Sequence changes in a minibinder designed against Cmr5

The target was the CRISPR type III-B/RAMP module-associated protein Cmr5 from Calorimonas adulescens.

Target sequence: MERMMQMSKVINNVDCYVAKAAFNIVSNDKIADNLKNAENIVTKSLGTLQSQGIYACFLYLCSRKKNEKEYAEIVATELVKLMCELDKYLQSDLSPLQTLISTNGEESKSDKVMKCISIAFSNEKNILNNLDEMQFVKDIMEKALIYTRYSIKALNRDKSKSDRTLTEGIQNNE

Starting minibinder sequence: SLFEDILDNADYDDPVKLFDVADDLVEKGIASATDLINYAKKLKKAGKEDRAIKLYQAAVVIFSN

Backbone model:
């Protein structure tokens, strides 16, 4: 019971970080410009994460080209930031990743993300060699992508019809 | 708007009360889950990011059911 209460408290704090990551993706203006493209990228990255793991998910996102590239970079960047916020729950030191992903510069977002992931895999204290920590991070990223996918699907369904319905339902001088 | 005014007066430090207000707005057809997400985006742009994230979390729970 006490262990269950401790796990619940940790999950609640992490749920806030998950919601923040998903919200940062969904509220990004570039994502809102093409919700169908964003939905496809989030859906495929989630599937890749679930079937092939963390590294494959980031490789998928960072290998997108042309009109998908910017959307995939936003998703990948927010997932790295989420991983960095989990640092306090891990024995790994993710502060170098946090510095790298937060730095503005000439380097592309995909390059920064892949550097972060390379460091996370190759660091002697890396989370991706500890099965419990790897599974924890994978589960949290999965939850963030699930929240994001639901949000984008809802926005896609409502976009063509919601303006007329809401205007009629709450019509006043707003 | 009406739903935005209601949400502005909600208790964002009590997640159950915030959820109840948001859920009631959706149930009565005053707002959609999309309206809640879009208002959370407005809150973020207005510098109220903490409120935005809390509202978004409520919205996700609503349309996940």
């Amino acid at each position: 019971m006490e262990r269950m209460m401790q796990m619940s408290k940790v999950i609640n704090n992490v749920d806030c970080y998950v919601a923040k990551a998903a919200f940062n993706i969904v509220s990004n203006d570039k994502i809102a410009d093409n919700l169908k493209n964003a939905e496809n990228i989030v859906t495929k990255s989630l599937g890749t994460l679930q079937s092939q793991g963390i590294y494959a998910c980031f490789l998928y996102l960072c290998s997108r080209k042309k009109n998908e590239k910017e959307y995939a970079e936003i998703v990948a960047t927010e997932l790295v930031k989420l991983m960095c916020e989990l640092d306090k729950y891990l024995q790994s030191d993710l502060s170098p990743l946090q510095t790298l992903i937060s730095t503005n510069g000439e380097e592309s977002k995909s390059d920064k993300v892949m550097k972060c992931i390379s460091i996370a895999f190759s660091n002697e204290k890396n989370i991706l060699n500890n099965l419990d920590e790897m599974q924890f991070v994978k589960d949290i990223m999965e939850k963030a992508l699930i929240y994001t996918r639901y949000s984008i699907k809802a926005l896609n369904r409502d976009k063509s019809k919601s303006d007329r319905t809401l205007t009629e339902g709450i019509q006043n001088n707003e | 708007s009406l739903f935005e005014d209601i949400l502005d007066n909600a208790d964002y430090d009590d997640p159950v009360k915030l959820f109840d207000v948001a859920d009631d707005l959706v149930e009565k057809g005053i707002a959609s889950a999309t309206d809640l997400i879009n208002y959370a985006k407005k809150l973020k742009k207005a510098g109220k990011e903490d409120r935005a994230i809390k509202l978004y979390q409520a919205a996700v729970v609503i349309f996940s059911n």

The effect of each change was inferred from modelling, so structures and outcomes alike were computed, not measured.

Trial 1 tested N38L/Y56F, and the predicted outcome was a gain of affinity. In binder helix 4, Tyr56 had lain against target Ala22, Phe23 and Ser151, hydrogen bonding to Ser151 and the Tyr147 backbone. Phe56 gave up those bonds but kept the packing and added Ala19, suggesting that this largely nonpolar patch did not need a hydroxyl. In helix 3, Asn38 had grazed target Leu155, whereas Leu38 made no lasting contact. The binder also shifted, gaining contacts with target Val26, Ser27 and Asp158. Neither change could be credited alone, and both were carried forward.

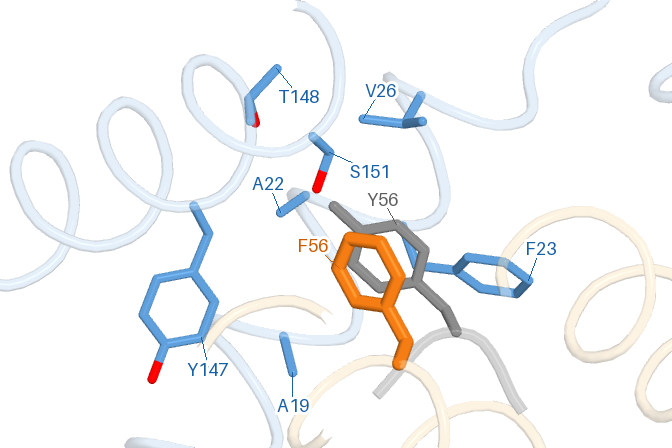
Y56F beside target Ala19, Ala22, Phe23 and Ser151, with the old side chain in gray, the new one in orange and target residues in blue. Each close-up shows one of several predicted models, with close polar atoms joined by dashes; the text goes by what most predictions agree on, which may be fewer bonds.

Trial 2 tested L38K/I53F, and the prediction was, in short, much worse. Binder Ile53 in helix 4 had rested on target Cys16 and Lys20, while Leu38 had no regular partner. The variant could not be placed reliably on the target. A bulky ring at 53 was the likelier cause, although the lysine could not be excluded.

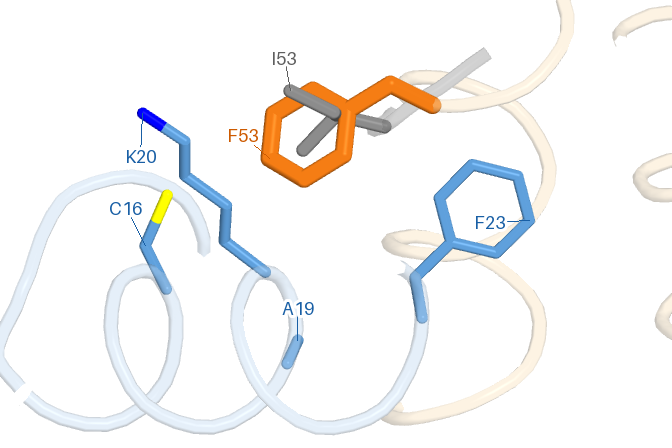
I53F with target Cys16, Ala19, Lys20 and Phe23.

In trial 3, the I53K mutant was expected to bind far less avidly than the best design so far. No dependable binding arrangement emerged. Isoleucine had offered a compact, nonpolar surface to target Cys16 and Lys20, and a flexible, charged side chain was probably a poor substitute.

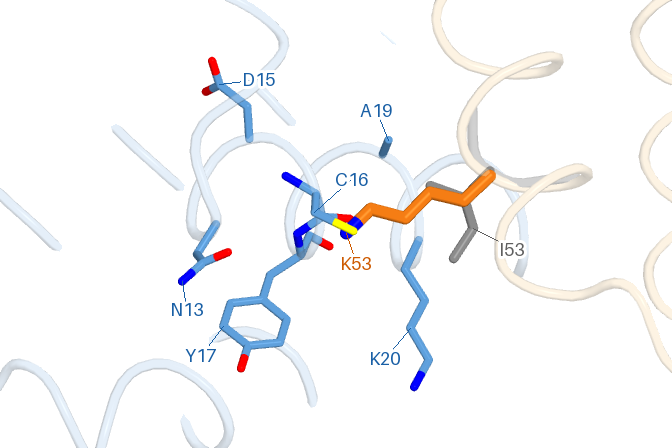
I53K laid onto the earlier design's pose, near target Cys16, Ala19 and Lys20.

In trial 4, the modelled affinity of the E49D variant sank far below that of the best design so far. Binder Glu49 in helix 4 had only just reached target Lys20, and aspartate, with the same charge but one carbon fewer, held no stable contact. The binder shifted, exchanging several helix 3 contacts for others. Reach toward Lys20 may have mattered, though so faint a contact did not fully explain the loss.

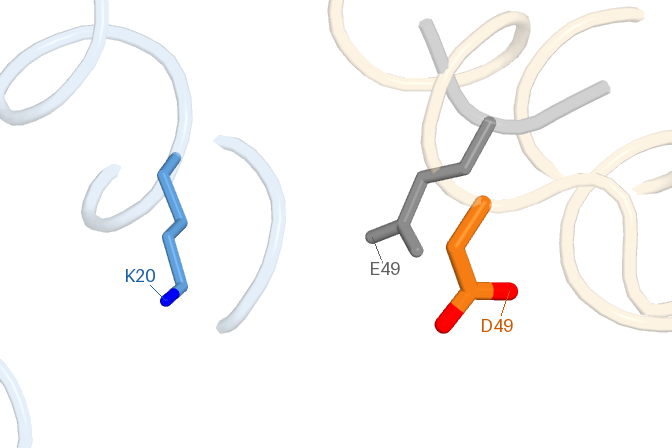
E49D with target Lys20.

In trial 5, the F56V variant was predicted to bind much worse. The binder's Phe56 ring had covered target Ala19, Ala22, Phe23 and Ser151, and with valine the complex became uncertain. Valine is also hydrophobic, so its failure suggested that size and shape mattered here.

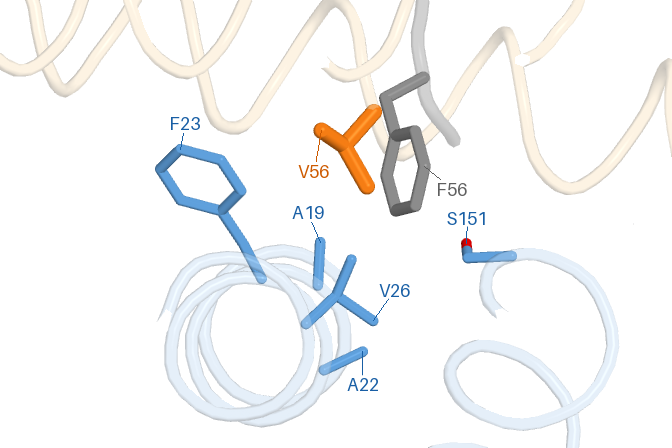
F56V among target Ala19, Ala22, Phe23, Val26 and Ser151.

Trial 6 tested F56Q, and the predicted outcome was a large loss of affinity. Again the binder found no well-defined position. Glutamine is longer than valine, but its polar amide presumably could not replace a broad aromatic face against the target's alanines and Phe23.

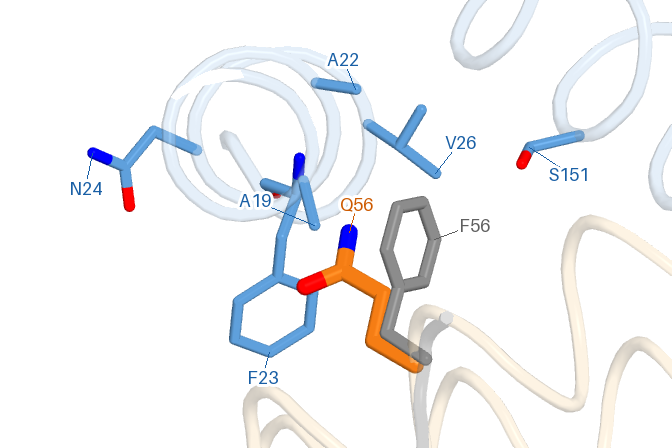
F56Q laid onto the earlier design's pose, near target Ala19, Ala22, Phe23 and Ser151.

Trial 7 tested S32V, and the prediction was, in a word, neutral. Ser32, in the binder loop before helix 3, had hydrogen bonded to target Asp158, and valine packed against that residue instead. Elsewhere, binder Ile53 gained contact with target Phe23, and Gln57 lost its bond to the target Asp15 backbone. The serine's bond appeared dispensable, but valine offered no advantage and was not kept.

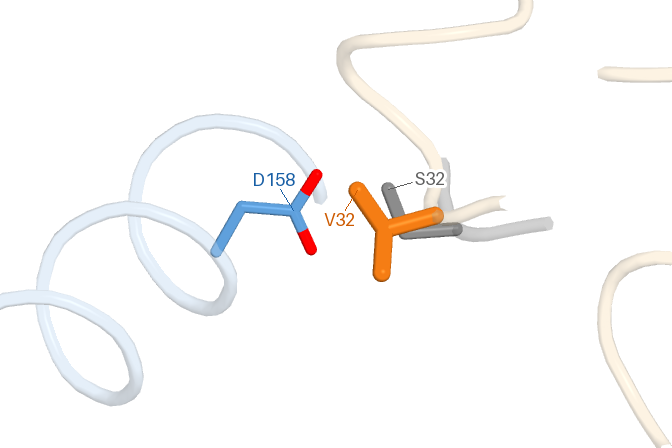
S32V with target Asp158.

In trial 8, the I37R/Q57D mutant was expected to bind less avidly than the best design so far. In binder helix 3, Arg37 kept the isoleucine's contacts with target Val26 and Leu155 and added a hydrogen bond to the Val26 backbone. In helix 4, Asp57 still touched target Ala19 and reached Val10, but lacked the glutamine's bond to Asp15. Binder Phe56 lost target Ala19, and Phe63 lost Tyr150 and Ser151. Poorer aromatic packing may have outweighed the new bond, though neither change could be singled out.

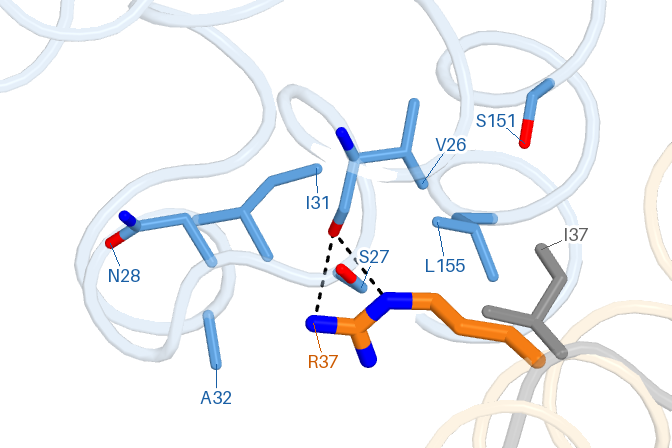
I37R with target Val26, Ser27, Ser151 and Leu155.

In trial 9, the modelled affinity of the A52W variant rose above that of the best design so far. Ala52 in binder helix 4 had scarcely met target Phe23, whereas tryptophan lay against both Phe23 and Lys20. Its large ring probably covered nonpolar surface that alanine left open, including the hydrocarbon stem of the lysine. The change was carried forward, despite lost contacts between binder Ile37 and target Val26 and between binder Gln57 and target Asp15.

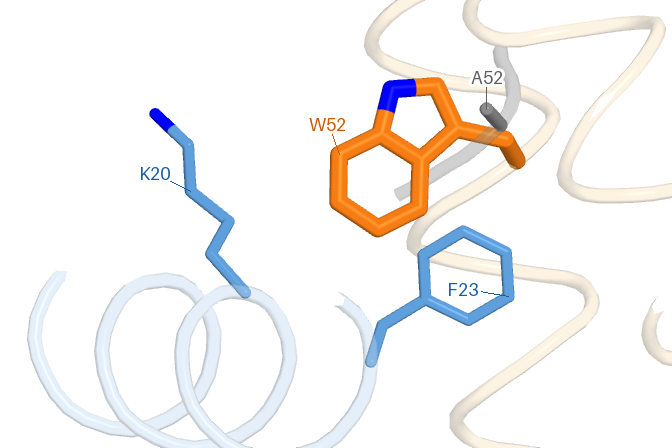
A52W with target Lys20 and Phe23.

In trial 10, the E49W variant was predicted to bind much worse. Tryptophan at binder position 49 gave up the glutamate's marginal contact with target Lys20 and found no consistent partner. Together with E49D, this suggested that both length and negative charge were useful here, although the contacts again accounted poorly for the size of the effect.

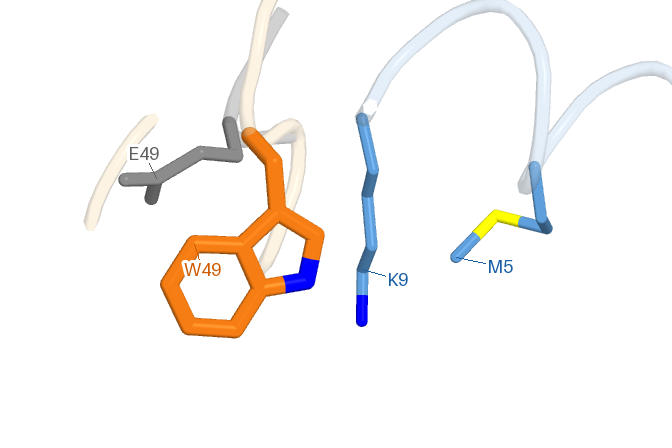
E49W near target Met5 and Lys9, with the old binder laid onto the new pose.

Trial 11 tested A33S/V60I, and the predicted outcome was a loss of affinity. Ser33 in binder helix 3 preserved the alanine's packing on target Ala154 and its backbone bond to Asp158. Ile60 in helix 4, like valine, leaned on target Tyr147. Binder Thr34 and Glu49 even gained contacts, with target Leu155 and Ile11 respectively, so the contacts did not explain the decline.

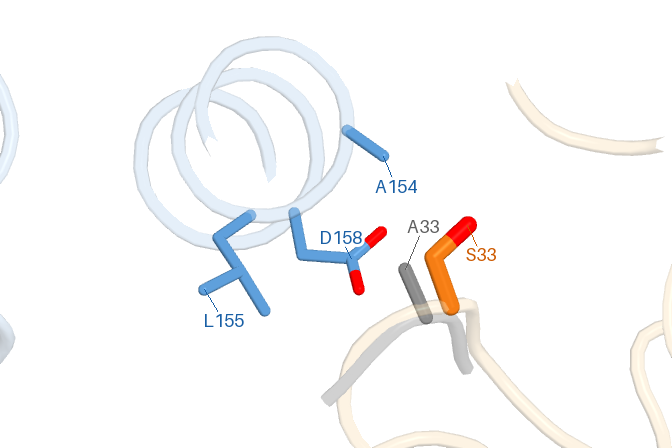
A33S with target Ala154, Leu155 and Asp158.

Trial 12 tested I37Q/F56L, and the prediction was, in short, much worse. Binder Ile37 had been touching target Leu155, and Phe56 by then spanned Ala19, Ala22, Phe23 and Val26. The variant yielded no trustworthy complex. Loss of the ring fitted the earlier results at 56, but a polar glutamine facing Leu155 could also have contributed.

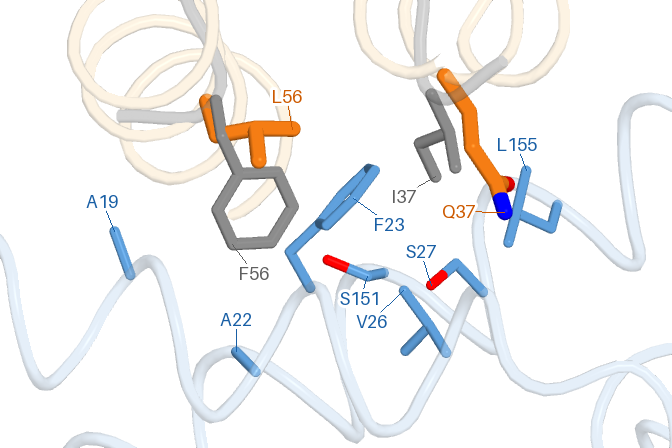
I37Q/F56L with target Ala19, Ala22, Phe23, Val26 and Leu155.

In trial 13, the V16D mutant was expected to bind more avidly than the best design so far. Neither valine nor aspartate at this position in binder helix 2 made sustained contact with the target. Aspartate near the start of a helix can stabilize it, so an indirect effect was possible, but the contacts gave no explanation. The change was carried forward.

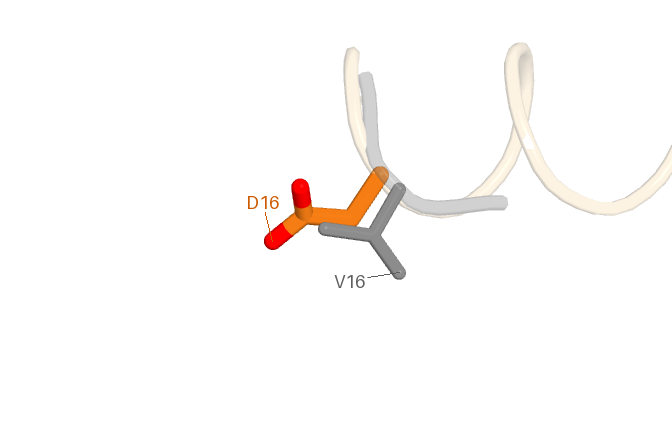
V16D, with no target residue close enough to be drawn.

In trial 14, the modelled affinity of the K44N/F56L variant fell far below that of the best design so far. Lys44 in binder helix 3 had lain along target Phe23 and hydrogen bonded to Asn24, a reach the shorter asparagine might lack. With the Phe56 ring also gone, the binder's placement was unresolved. F56L was common to this trial and trial 12, which made it the main suspect, but it was never tested alone.

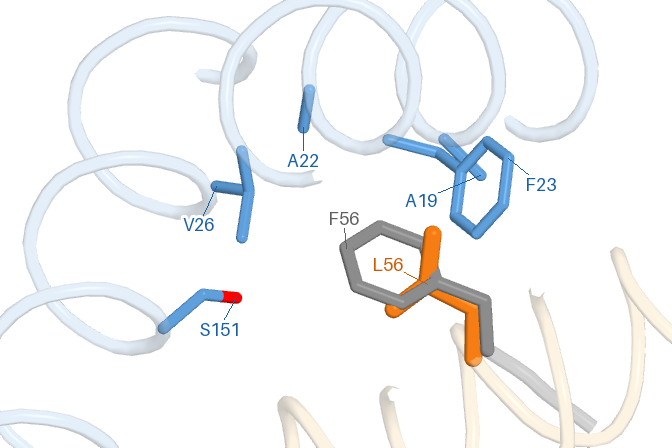
F56L among target Ala19, Ala22, Phe23, Val26 and Ser151.

In trial 15, the F3M/L25A variant was predicted to bind better. Binder positions 3 and 25, in helices 1 and 2, had no persistent target contact before or after. The changes may have adjusted the packing of the binder's own helices, but the interface did not reveal why the pair helped or which mattered. Both were carried forward.

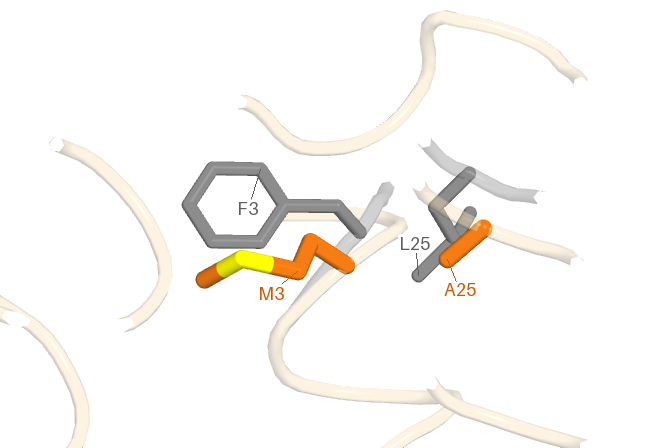
F3M/L25A, with no target residue close enough to be drawn.

Trial 16 tested P15F, and the predicted outcome was essentially no change in affinity. Neither proline nor phenylalanine engaged the target from this site in binder helix 2, so the added ring presumably had nothing to cover. Pro15 was retained.

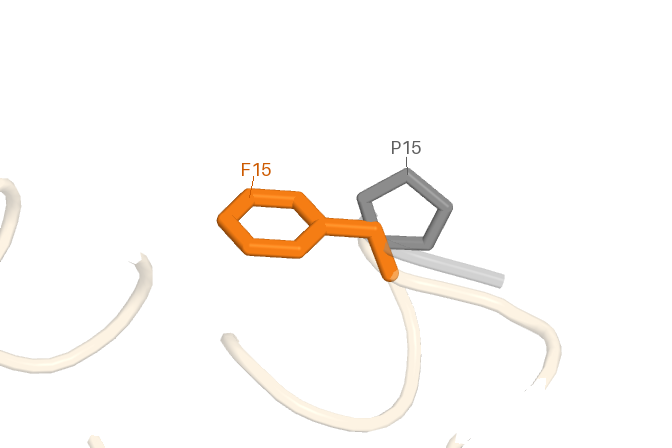
P15F, with no target residue close enough to be drawn.

Trial 17 tested K44E/V60T, and the prediction was, in a word, worse. Binder Glu44 still lay on target Phe23 but lost the lysine's hydrogen bond to Asn24. Thr60 stayed against target Tyr147, with a hydroxyl in place of one of valine's methyl groups. The missing bond, the reversed charge or the more polar packing surface could each have been responsible.

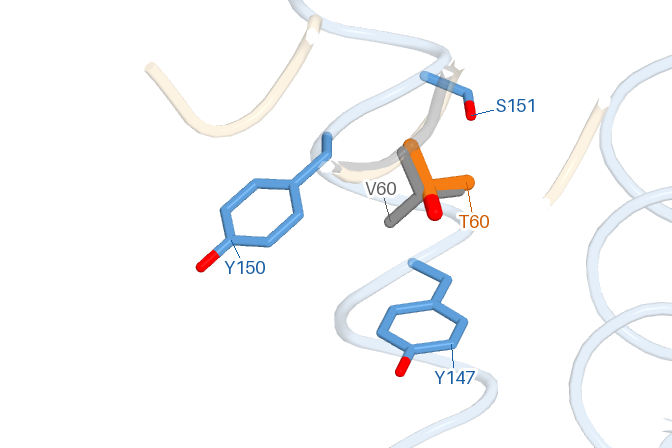
V60T with target Tyr147, Tyr150 and Ser151.

In trial 18, the I53D mutant was expected to bind far less avidly than the best design so far. Without the isoleucine against target Cys16 and Lys20, no convincing complex formed, even though aspartate might have attracted the lysine. The failure of both charges suggested that this binder position relied on nonpolar fit.

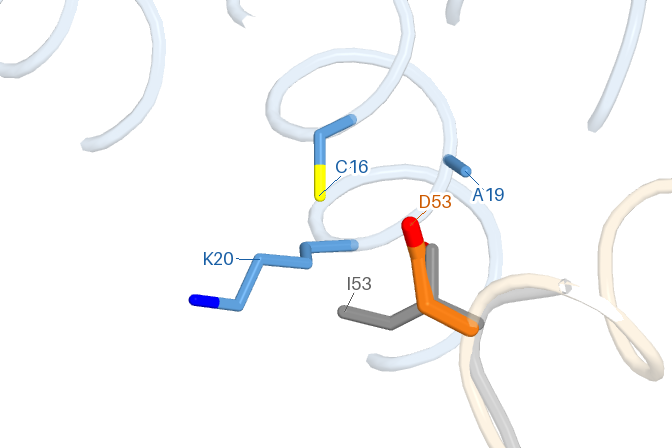
I53D laid onto the earlier design's pose, near target Cys16, Ala19 and Lys20.

In trial 19, the modelled affinity of the F63L variant dropped far below that of the best design so far. Near the end of binder helix 4, Phe63 had covered target Tyr150, Ser151 and Ala154, and leucine kept only Tyr150 and Ala154. The binder shifted, and although Thr34 and Ile37 found new contacts, Ala33 left target Ala154 and the backbones of Ala33 and Thr34 lost their bonds to Asp158. The ring probably helped seat the start of helix 3 as well.

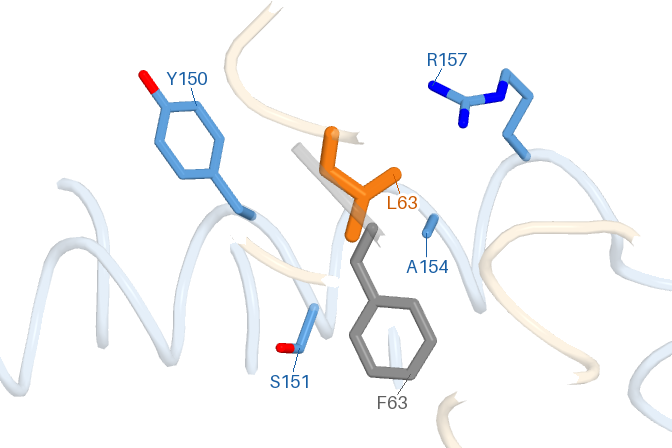
F63L with target Tyr150, Ser151, Ala154 and Arg157.

The best design overall came from trial 15 and carried F3M/V16D/L25A/N38L/A52W/Y56F. It was predicted to bind far better than the starting design, with a confidently modelled interface.

Final minibinder sequence: SLMEDILDNADYDDPDKLFDVADDAVEKGIASATDLILYAKKLKKAGKEDRWIKLFQAAVVIFSN

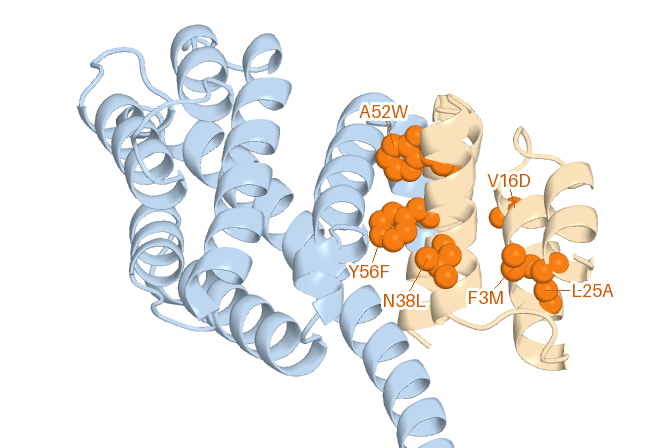
The final complex, with the target in pale blue, the binder in pale orange and the side chains that differ from the start as orange spheres.

Against this target, the predictions favored a largely nonpolar face on binder helix 4. Its main elements were an aromatic ring at 56, preferably phenylalanine, over target Ala19, Ala22, Phe23 and Val26, tryptophan at 52 against Lys20 and Phe23, isoleucine at 53 against Cys16 and Lys20, and phenylalanine at 63 on Tyr150, Ser151 and Ala154. Val60 on target Tyr147 and Ile37 on target Leu155 also seemed worth keeping, although they were altered only in paired changes.

Around this core, the predictions favored glutamate at binder position 49, which formed a salt bridge with target Lys20 in the final model, and, less certainly, lysine at 44 reaching target Asn24. Binder Lys41 paired with target Asp29, and binder residues 32 to 34 hydrogen bonded to target Asp158, though the bond from Ser32 was replaceable. The changes to avoid, by these predictions, were removing the ring at 56 or 63, placing a charge or probably a bulky ring at 53, and substituting aspartate or tryptophan for Glu49.